Student: The target is a predicted flavoprotein from Methylacidiphilum: MIGVLIGTNRVGSKSRLVAAQLVRLYSKLDQKINVIDLGALPKEAWAGTVFKKLPLSILPMVRRTVDCKGLVIVYPEYNGSIPGSLKHYIDILPHPESLARKPVCLVGVARGSSGALRASTHLEAILFYRRAFIYPFPLYLAKIDELLEGKCAIEQENIQKKMLEQATGFLEFVKKSSP

The starting design is a 73-residue minibinder: GKTSEEIFKEELAKVRKLLEEVKKTGDKKFAKELEEAVEFAEEGAKINPENAVFLIREIKQPGKNFIEKKKKQ

Here is the predicted structure of the unmutated complex.
């Protein structure tokens, strides 16, 4: 079971389209997928009270995150870093079992030329602290509006090949990292 | 609240209407890509309706944007 985490709660984020394309890709590789959509979290997920006790309403999504064998995180770059919503979600995940020794694959999405590189370095530091097994072949999708061209998926063959190479390599990494 | 299955059926109906509009534009490649994405989401709904809701919603906005762009041409 591979989790695909949409690492923003902003409506209309291009990260959502990239995540949908990855879900289809992993499914074609015969992987069972759980979508972890921060945009689907209810209002109580964002209150400070969640740090005392997780509401019952968010437990299914947290459990999907904890129970996945590998986690693909798709995220934009906001203010030179990851979205606050992604950091918040990581902060509410159970420690250590949610991320410790979990294979994690990074897919940065940006309108700019860096492909969310700054956000990626910040996320890597957060995940390292949480003892995740970071797959060392991230994908940085720069100039995302041009790649998508107003469609529901990136059609450029060279980018599709990079996505496939990352996905197949990550699946092998997950197998080798499993006890 | 509505179940994921109920939400999926509602979203699917909206997307099928959009697909018919896209077909009317004559762009056969895009219409085929949308149709395949819809079929994929429908098969996914039999297994995991929450994934299917996510998938079907991500077809809707690109479909709307495509039609809007064609109207300006």
């Amino acid at each position: 079971m591979i989790g695909v985490l949409i690492g923003t709660n902003r409506v209309g984020s291009k990260s959502r389209l990239v995540a949908a394309q990855l879900v289809r890709l992993y499914s074609k590789l015969d992987q069972k997928i759980n979508v972890i959509d921060l945009g689907a979290l209810p209002k109580e997920a964002w209150a400070g009270t969640v740090f005392k006790k997780l509401p019952l309403s968010i437990l299914p999504m947290v459990r999907r995150t904890v129970d996945c064998k590998g986690l693909v995180i798709v995220y934009p770059e906001y203010n030179g870093s990851i979205p606050g919503s992604l950091k918040h979600y990581i902060d509410i995940l159970p420690h250590p079992e949610s991320l410790a020794r979990k294979p994690v694959c990074l897919v940065g999405v940006a309108r700019g030329s860096s492909g969310a590189l700054r956000a990626s370095t910040h996320l890597e530091a957060i995940l390292f602290y949480r003892r995740a097994f970071i797959y060392p072949f991230p994908l940085y999708l720069a100039k995302i509006d041009e790649l998508l061209e107003g469609k529901c998926a990136i059609e450029q063959e060279n980018i599709q090949k990079k996505m496939l190479e990352q996905a197949t390599g990550f699946l092998e990494f997950v197998k080798k990292s499993s006890p | 609240g509505k179940t994921s299955e109920e939400i999926f059926k509602e979203e699917l109906a909206k997307v099928r209407k959009l697909l018919e509009e896209v077909k009317k534009t004559g762009d056969k490649k895009f219409a085929k890509e949308l149709e395949e994405a819809v079929e994929f989401a429908e098969e996914g709904a039999k297994i995991n309706p929450e994934n299917a809701v996510f998938l079907i919603r991500e077809i809707k906005q690109p479909g709307k944007n495509f039609i809007e762009k064609k109207k300006k041409q």

What is the site like?

Tutor: It spans the target's helical residues from R16 to K28, strand residues including I33 and V35, R64 on another helix, and a loop carrying K151, C152 and E155. All structures and outcomes here are computed predictions, untested by experiment.

Student: The start, our first reference, has no reliable pose, so its contacts are unknown. Imagine a candidate differing only by P62E, in binder helix 3. How would its affinity compare?

Tutor: Predicted affinity is lower. Its pose is also uncertain, so contacts cannot say why.

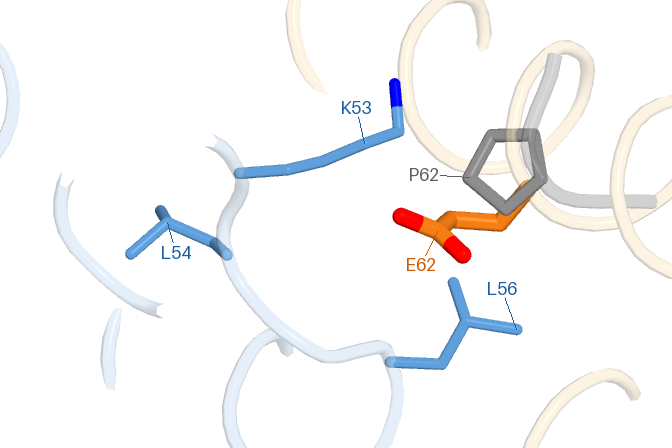
P62E near target K53, L54 and L56, with the old binder overlaid on the new pose, the old side chain gray, the new orange and target residues blue. The close-ups each come from a single predicted structure, whose polar contacts are dashed; the discussion ignores those that don't recur across predictions.

Student: Is binding worse or better with L55R, also in helix 3?

Tutor: Worse, as modelled. Placement stays unresolved, though losing a hydrophobic side chain may be the cost.

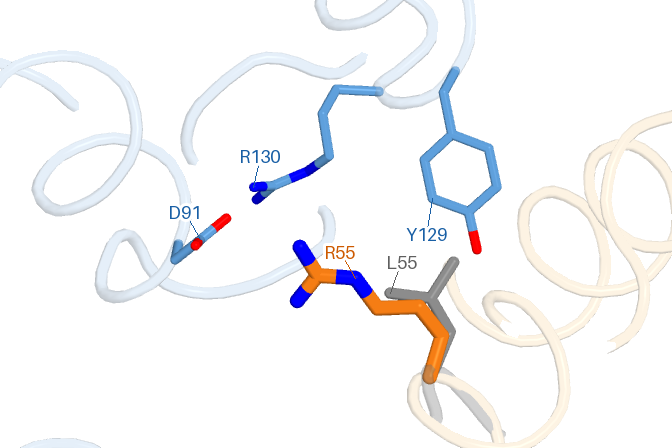
L55R near target D91, Y129 and R130, with the old binder overlaid on the new pose.

Student: Does E58Y, a turn further along, make this a weaker binder?

Tutor: Yes, it is predicted to be weaker. An aromatic ring replaces a negative charge, but there is no dependable pose to interpret.

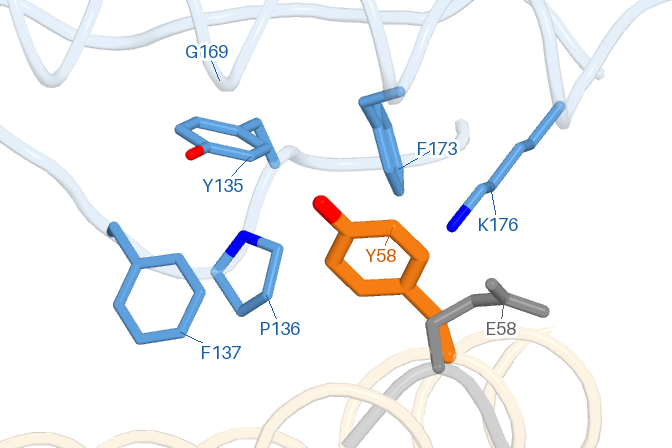
E58Y near target Y135, F137 and F173, with the old binder overlaid on the new pose.

Student: Would F54L, on the same helix, strengthen the grip?

Tutor: No, the computed grip weakens. The pose remains unsettled; perhaps leucine offers too little surface to bury.

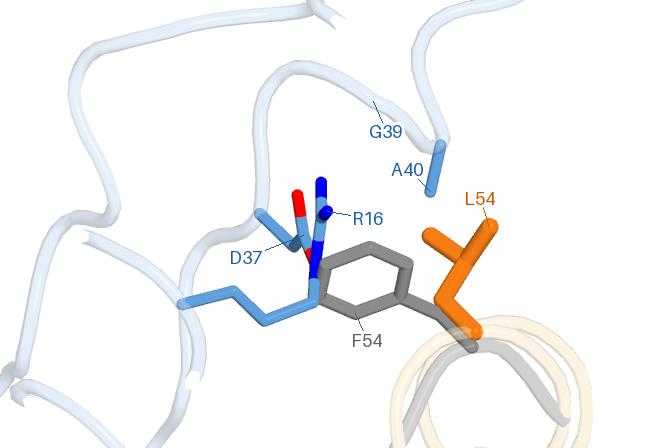
F54L near target R16, D37 and A40, with the old binder overlaid on the new pose.

Student: How would affinity compare with N51V, early in helix 3?

Tutor: Expected affinity is comparable. Exchanging the amide for a nonpolar group leaves placement uncertain, and the start remains the reference.

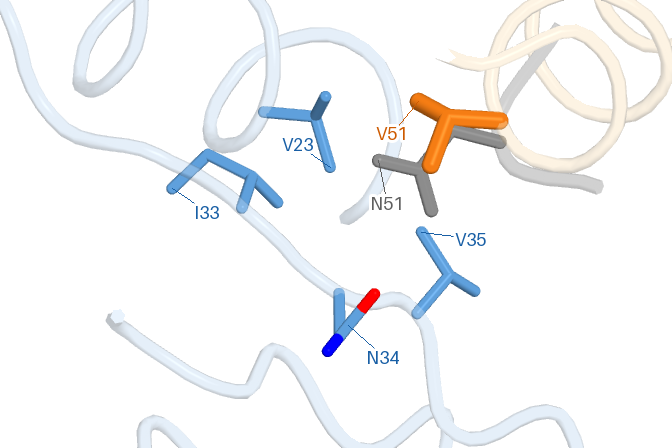
N51V with target V23, I33, N34 and V35.

Student: Is binding worse or better with P62G?

Tutor: Neither; predicted binding is about the same, still without a trustworthy pose. This position may tolerate a small neutral residue better than a charged one.

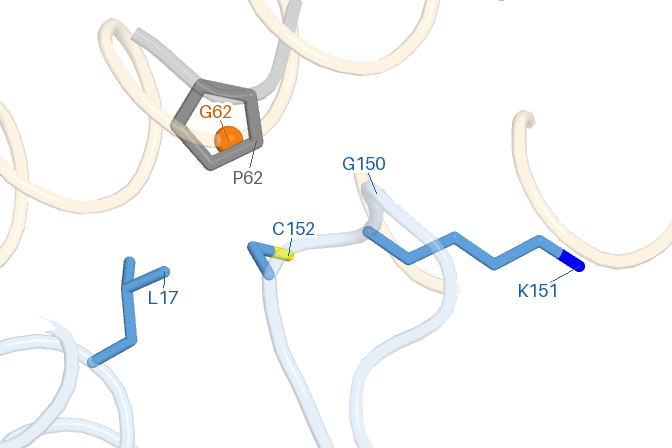
P62G with target L17, G150, K151 and C152.

Student: Does E33K, in helix 2, weaken binding?

Tutor: No, modelled binding is stronger, and this becomes the reference. The binder now has a credible pose, with its K33 grazing target E155. The charge reversal plausibly removes a repulsion.

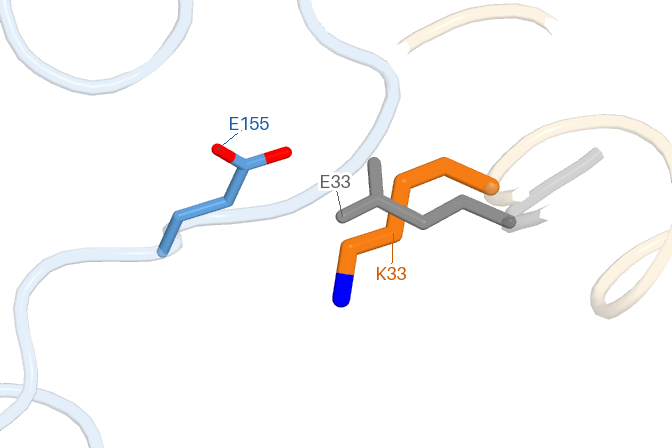
E33K with target E155.

Student: Binder A37, in helix 2, makes no lasting target contact. Would A37P strengthen the grip?

Tutor: Yes, predicted binding strengthens, and the mutation is kept. P37 rests against target R24, while binder K69 loses its salt bridge to target E149. Proline often disrupts helices, but here its ring may supply useful packing.

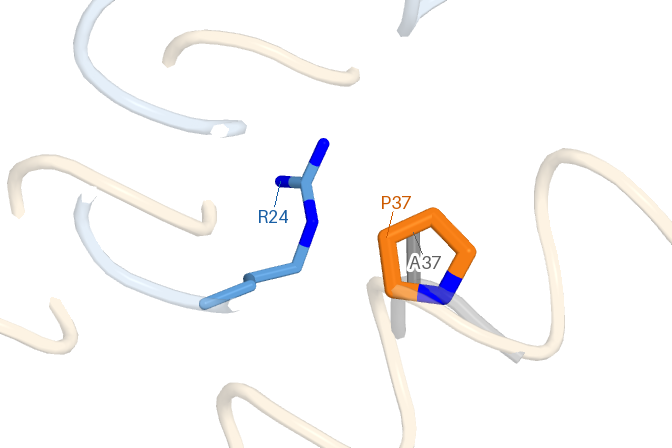
A37P with target R24.

Student: In this reference, binder P62 nestles against target L17, K151 and C152. How would affinity compare with P62K?

Tutor: Computed affinity is far lower, and the pose becomes unreliable. With glutamate also unfavorable and glycine tolerated earlier, this spot probably cannot accommodate long, charged side chains.

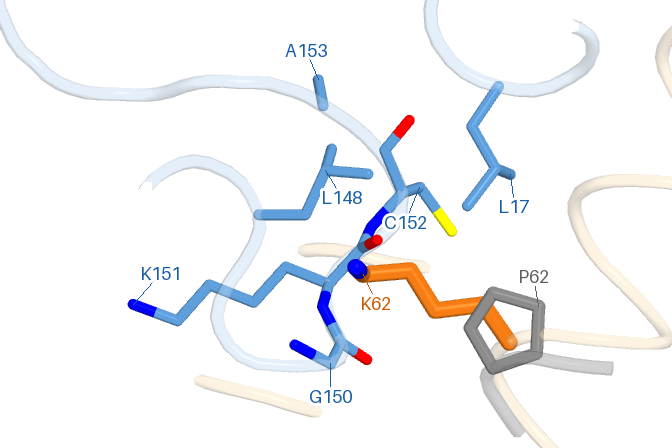
P62K overlaid on the earlier design's pose, with target L17, K151 and C152.

Student: Binder L55 lies against target A20 and V23. Is binding worse or better with L55F?

Tutor: Far worse in the prediction, with no dependable placement. Since arginine also fares poorly, this nonpolar patch seems to need leucine's size and shape as well as its hydrophobicity.

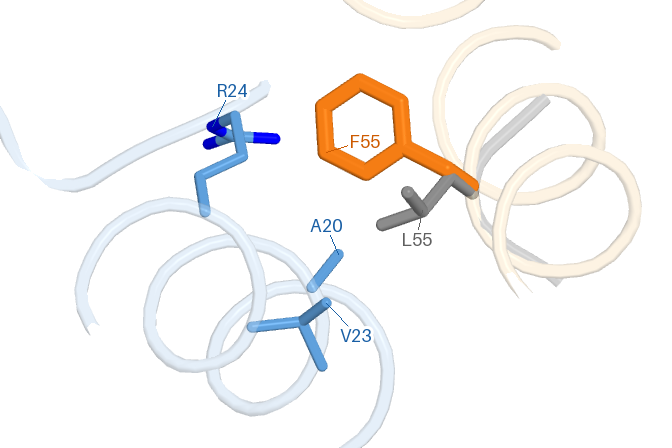
L55F with target A20, V23 and R24.

Student: Binder I59, in helix 3, contacts target C152. Does I59L make a weaker binder?

Tutor: No, a far stronger one by prediction, and it becomes the reference. L59 still meets C152, while binder K33 loses a salt bridge to target E155. The contacts don't explain the gain; leucine's shape or greater helix preference may contribute.

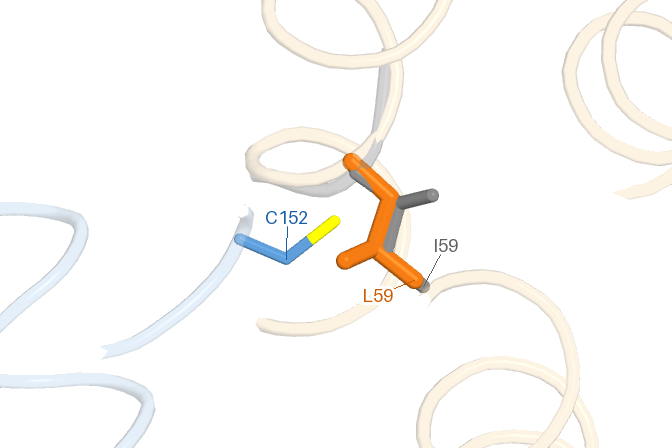
I59L with target C152.

Student: Binder E50, in helix 3, forms a salt bridge with target R64. Would E50A strengthen the grip?

Tutor: No, it weakens the modelled grip. Alanine makes no persistent contact, so the lost charge pair is the likely cause.

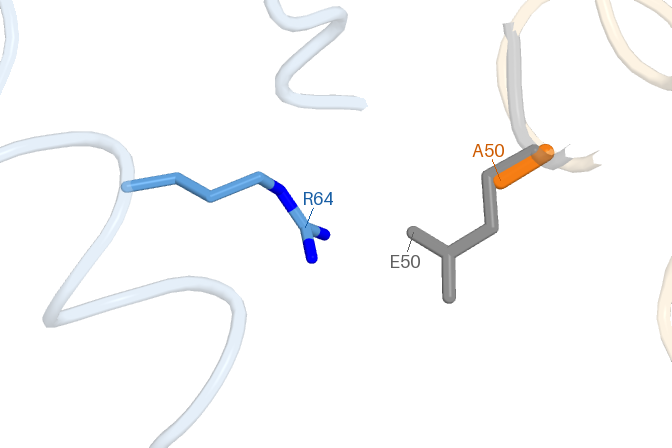
E50A with target R64.

Student: Imagine E50D at that same salt bridge. How would affinity compare?

Tutor: Predicted affinity is roughly unchanged, so E50 stays. The shorter aspartate only brushes target R64, suggesting that a nearby negative charge is enough.

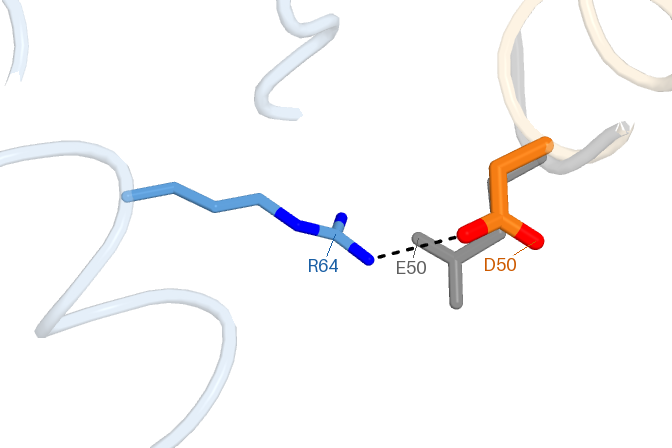
E50D with target R64.

Student: Binder K69, late in helix 3, just reaches target E149. Is binding worse or better with K69Y?

Tutor: Worse, as computed. Tyrosine finds no stable partner, and a loose electrostatic attraction may be lost.

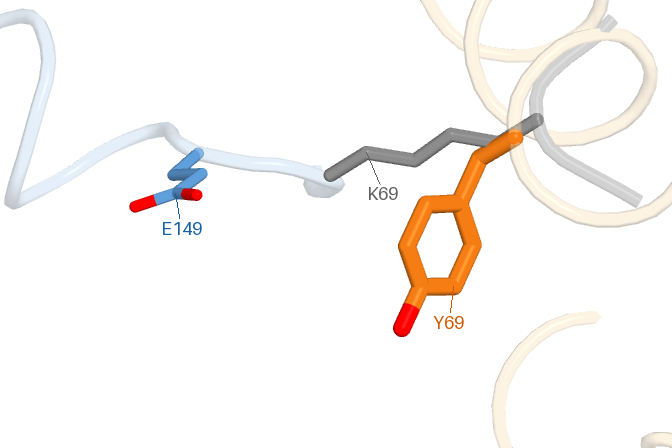
K69Y with target E149.

Student: Binder F40, in helix 2, lies across target R24, S27 and K28. Does F40K weaken binding?

Tutor: Yes, predicted binding is far weaker. K40 holds no regular contact, and binder P37 leaves target R24, although binder K33 regains its bridge to target E155. Lysine likely sacrifices ring packing while facing like charges.

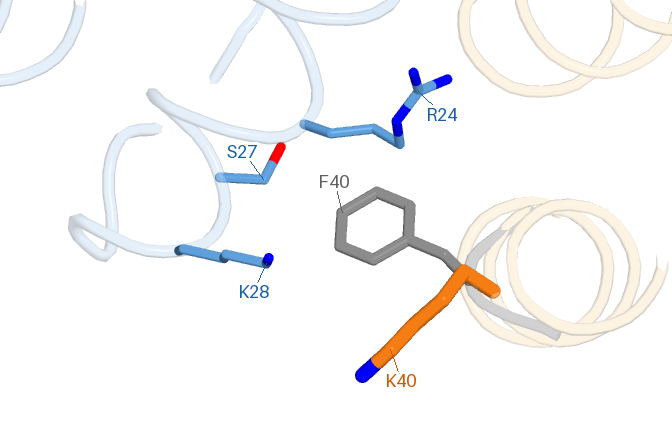
F40K with target R24, S27 and K28.

Student: Would F40E strengthen the grip on that same patch?

Tutor: No, the expected grip is much weaker, even though E40 forms a salt bridge with target K28. Charge pairing apparently cannot replace a ring lying along the hydrocarbon stems of arginine and lysine.

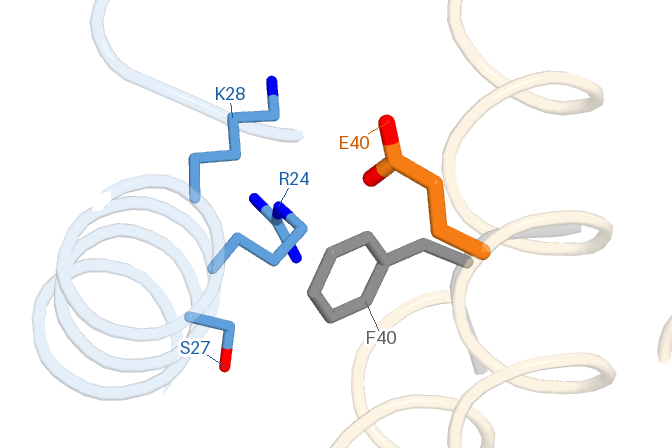
F40E with target R24, S27 and K28.

Student: Binder K33 leans on target E155 in the reference. How would affinity compare with the reversal, K33E?

Tutor: Modelled affinity is lower. E33 sits near the negative E155, and binder K29 now approaches the positive target K151. Both pairings probably repel.

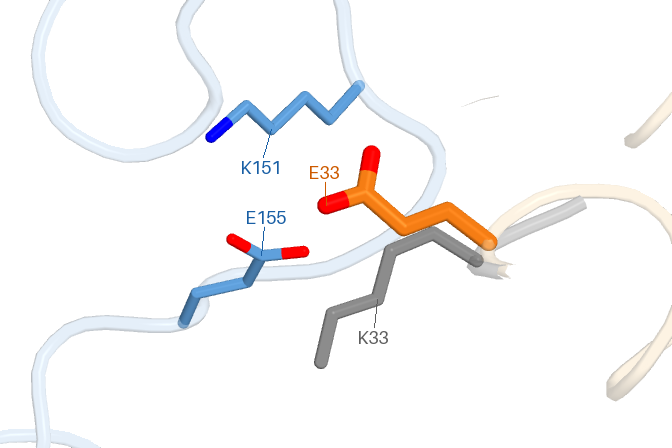
K33E with target K151 and E155.

Student: Binder L34, in helix 2, touches target C152. Is binding worse or better with L34Y?

Tutor: Better, by prediction, and the mutation is kept. Y34 retains that contact, and binder F30 now settles against target K151. The larger ring may help seat helix 2 on this loop.

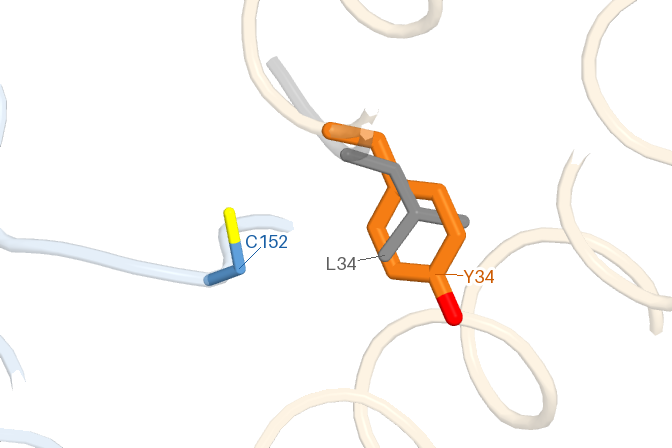
L34Y with target C152.

Student: Which candidate is best overall?

Tutor: E33K+L34Y+A37P+I59L, which has a confidently modelled interface and is predicted to bind far better than the start: GKTSEEIFKEELAKVRKLLEEVKKTGDKKFAKKYEEPVEFAEEGAKINPENAVFLIRELKQPGKNFIEKKKKQ

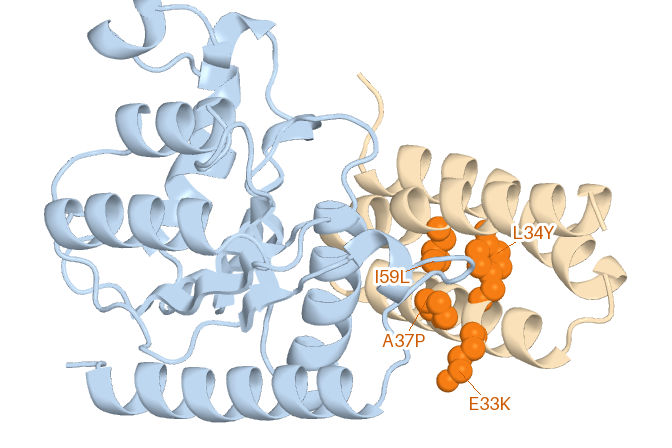
The final complex, with the target pale blue, the binder pale orange and side chains that differ from the start as orange spheres.

Student: What does this target want from a binder?

Tutor: The predictions favor closely fitted nonpolar packing from helix 3. Binder F54 puts an aromatic ring against target I6, R16, A19, A20 and V35. Leucine suits binder position 55, against target A20 and V23, and position 59, against target C152. Compact, neutral P62 meets target L17 and C152.

On helix 2, they favor tyrosine at 34 beside the target's C152 loop, with proline at 37 and phenylalanine at 40 around target R24.

Polar contacts complete the modelled interface. Binder position 50 prefers an acid near target R64, position 33 prefers lysine to glutamate near target E155, and binder E58 pairs with target R16. Binder N48 and N51 hydrogen-bond to the target strand's backbone, though N48 is never varied and N51 only without a reliable pose.

The predictions argue against charges at binder positions 40, 55 and 62, a bulky ring at 55, leucine at 54, and tyrosine at 58 or 69. Above all, they favor matching charges without giving up good packing to do so.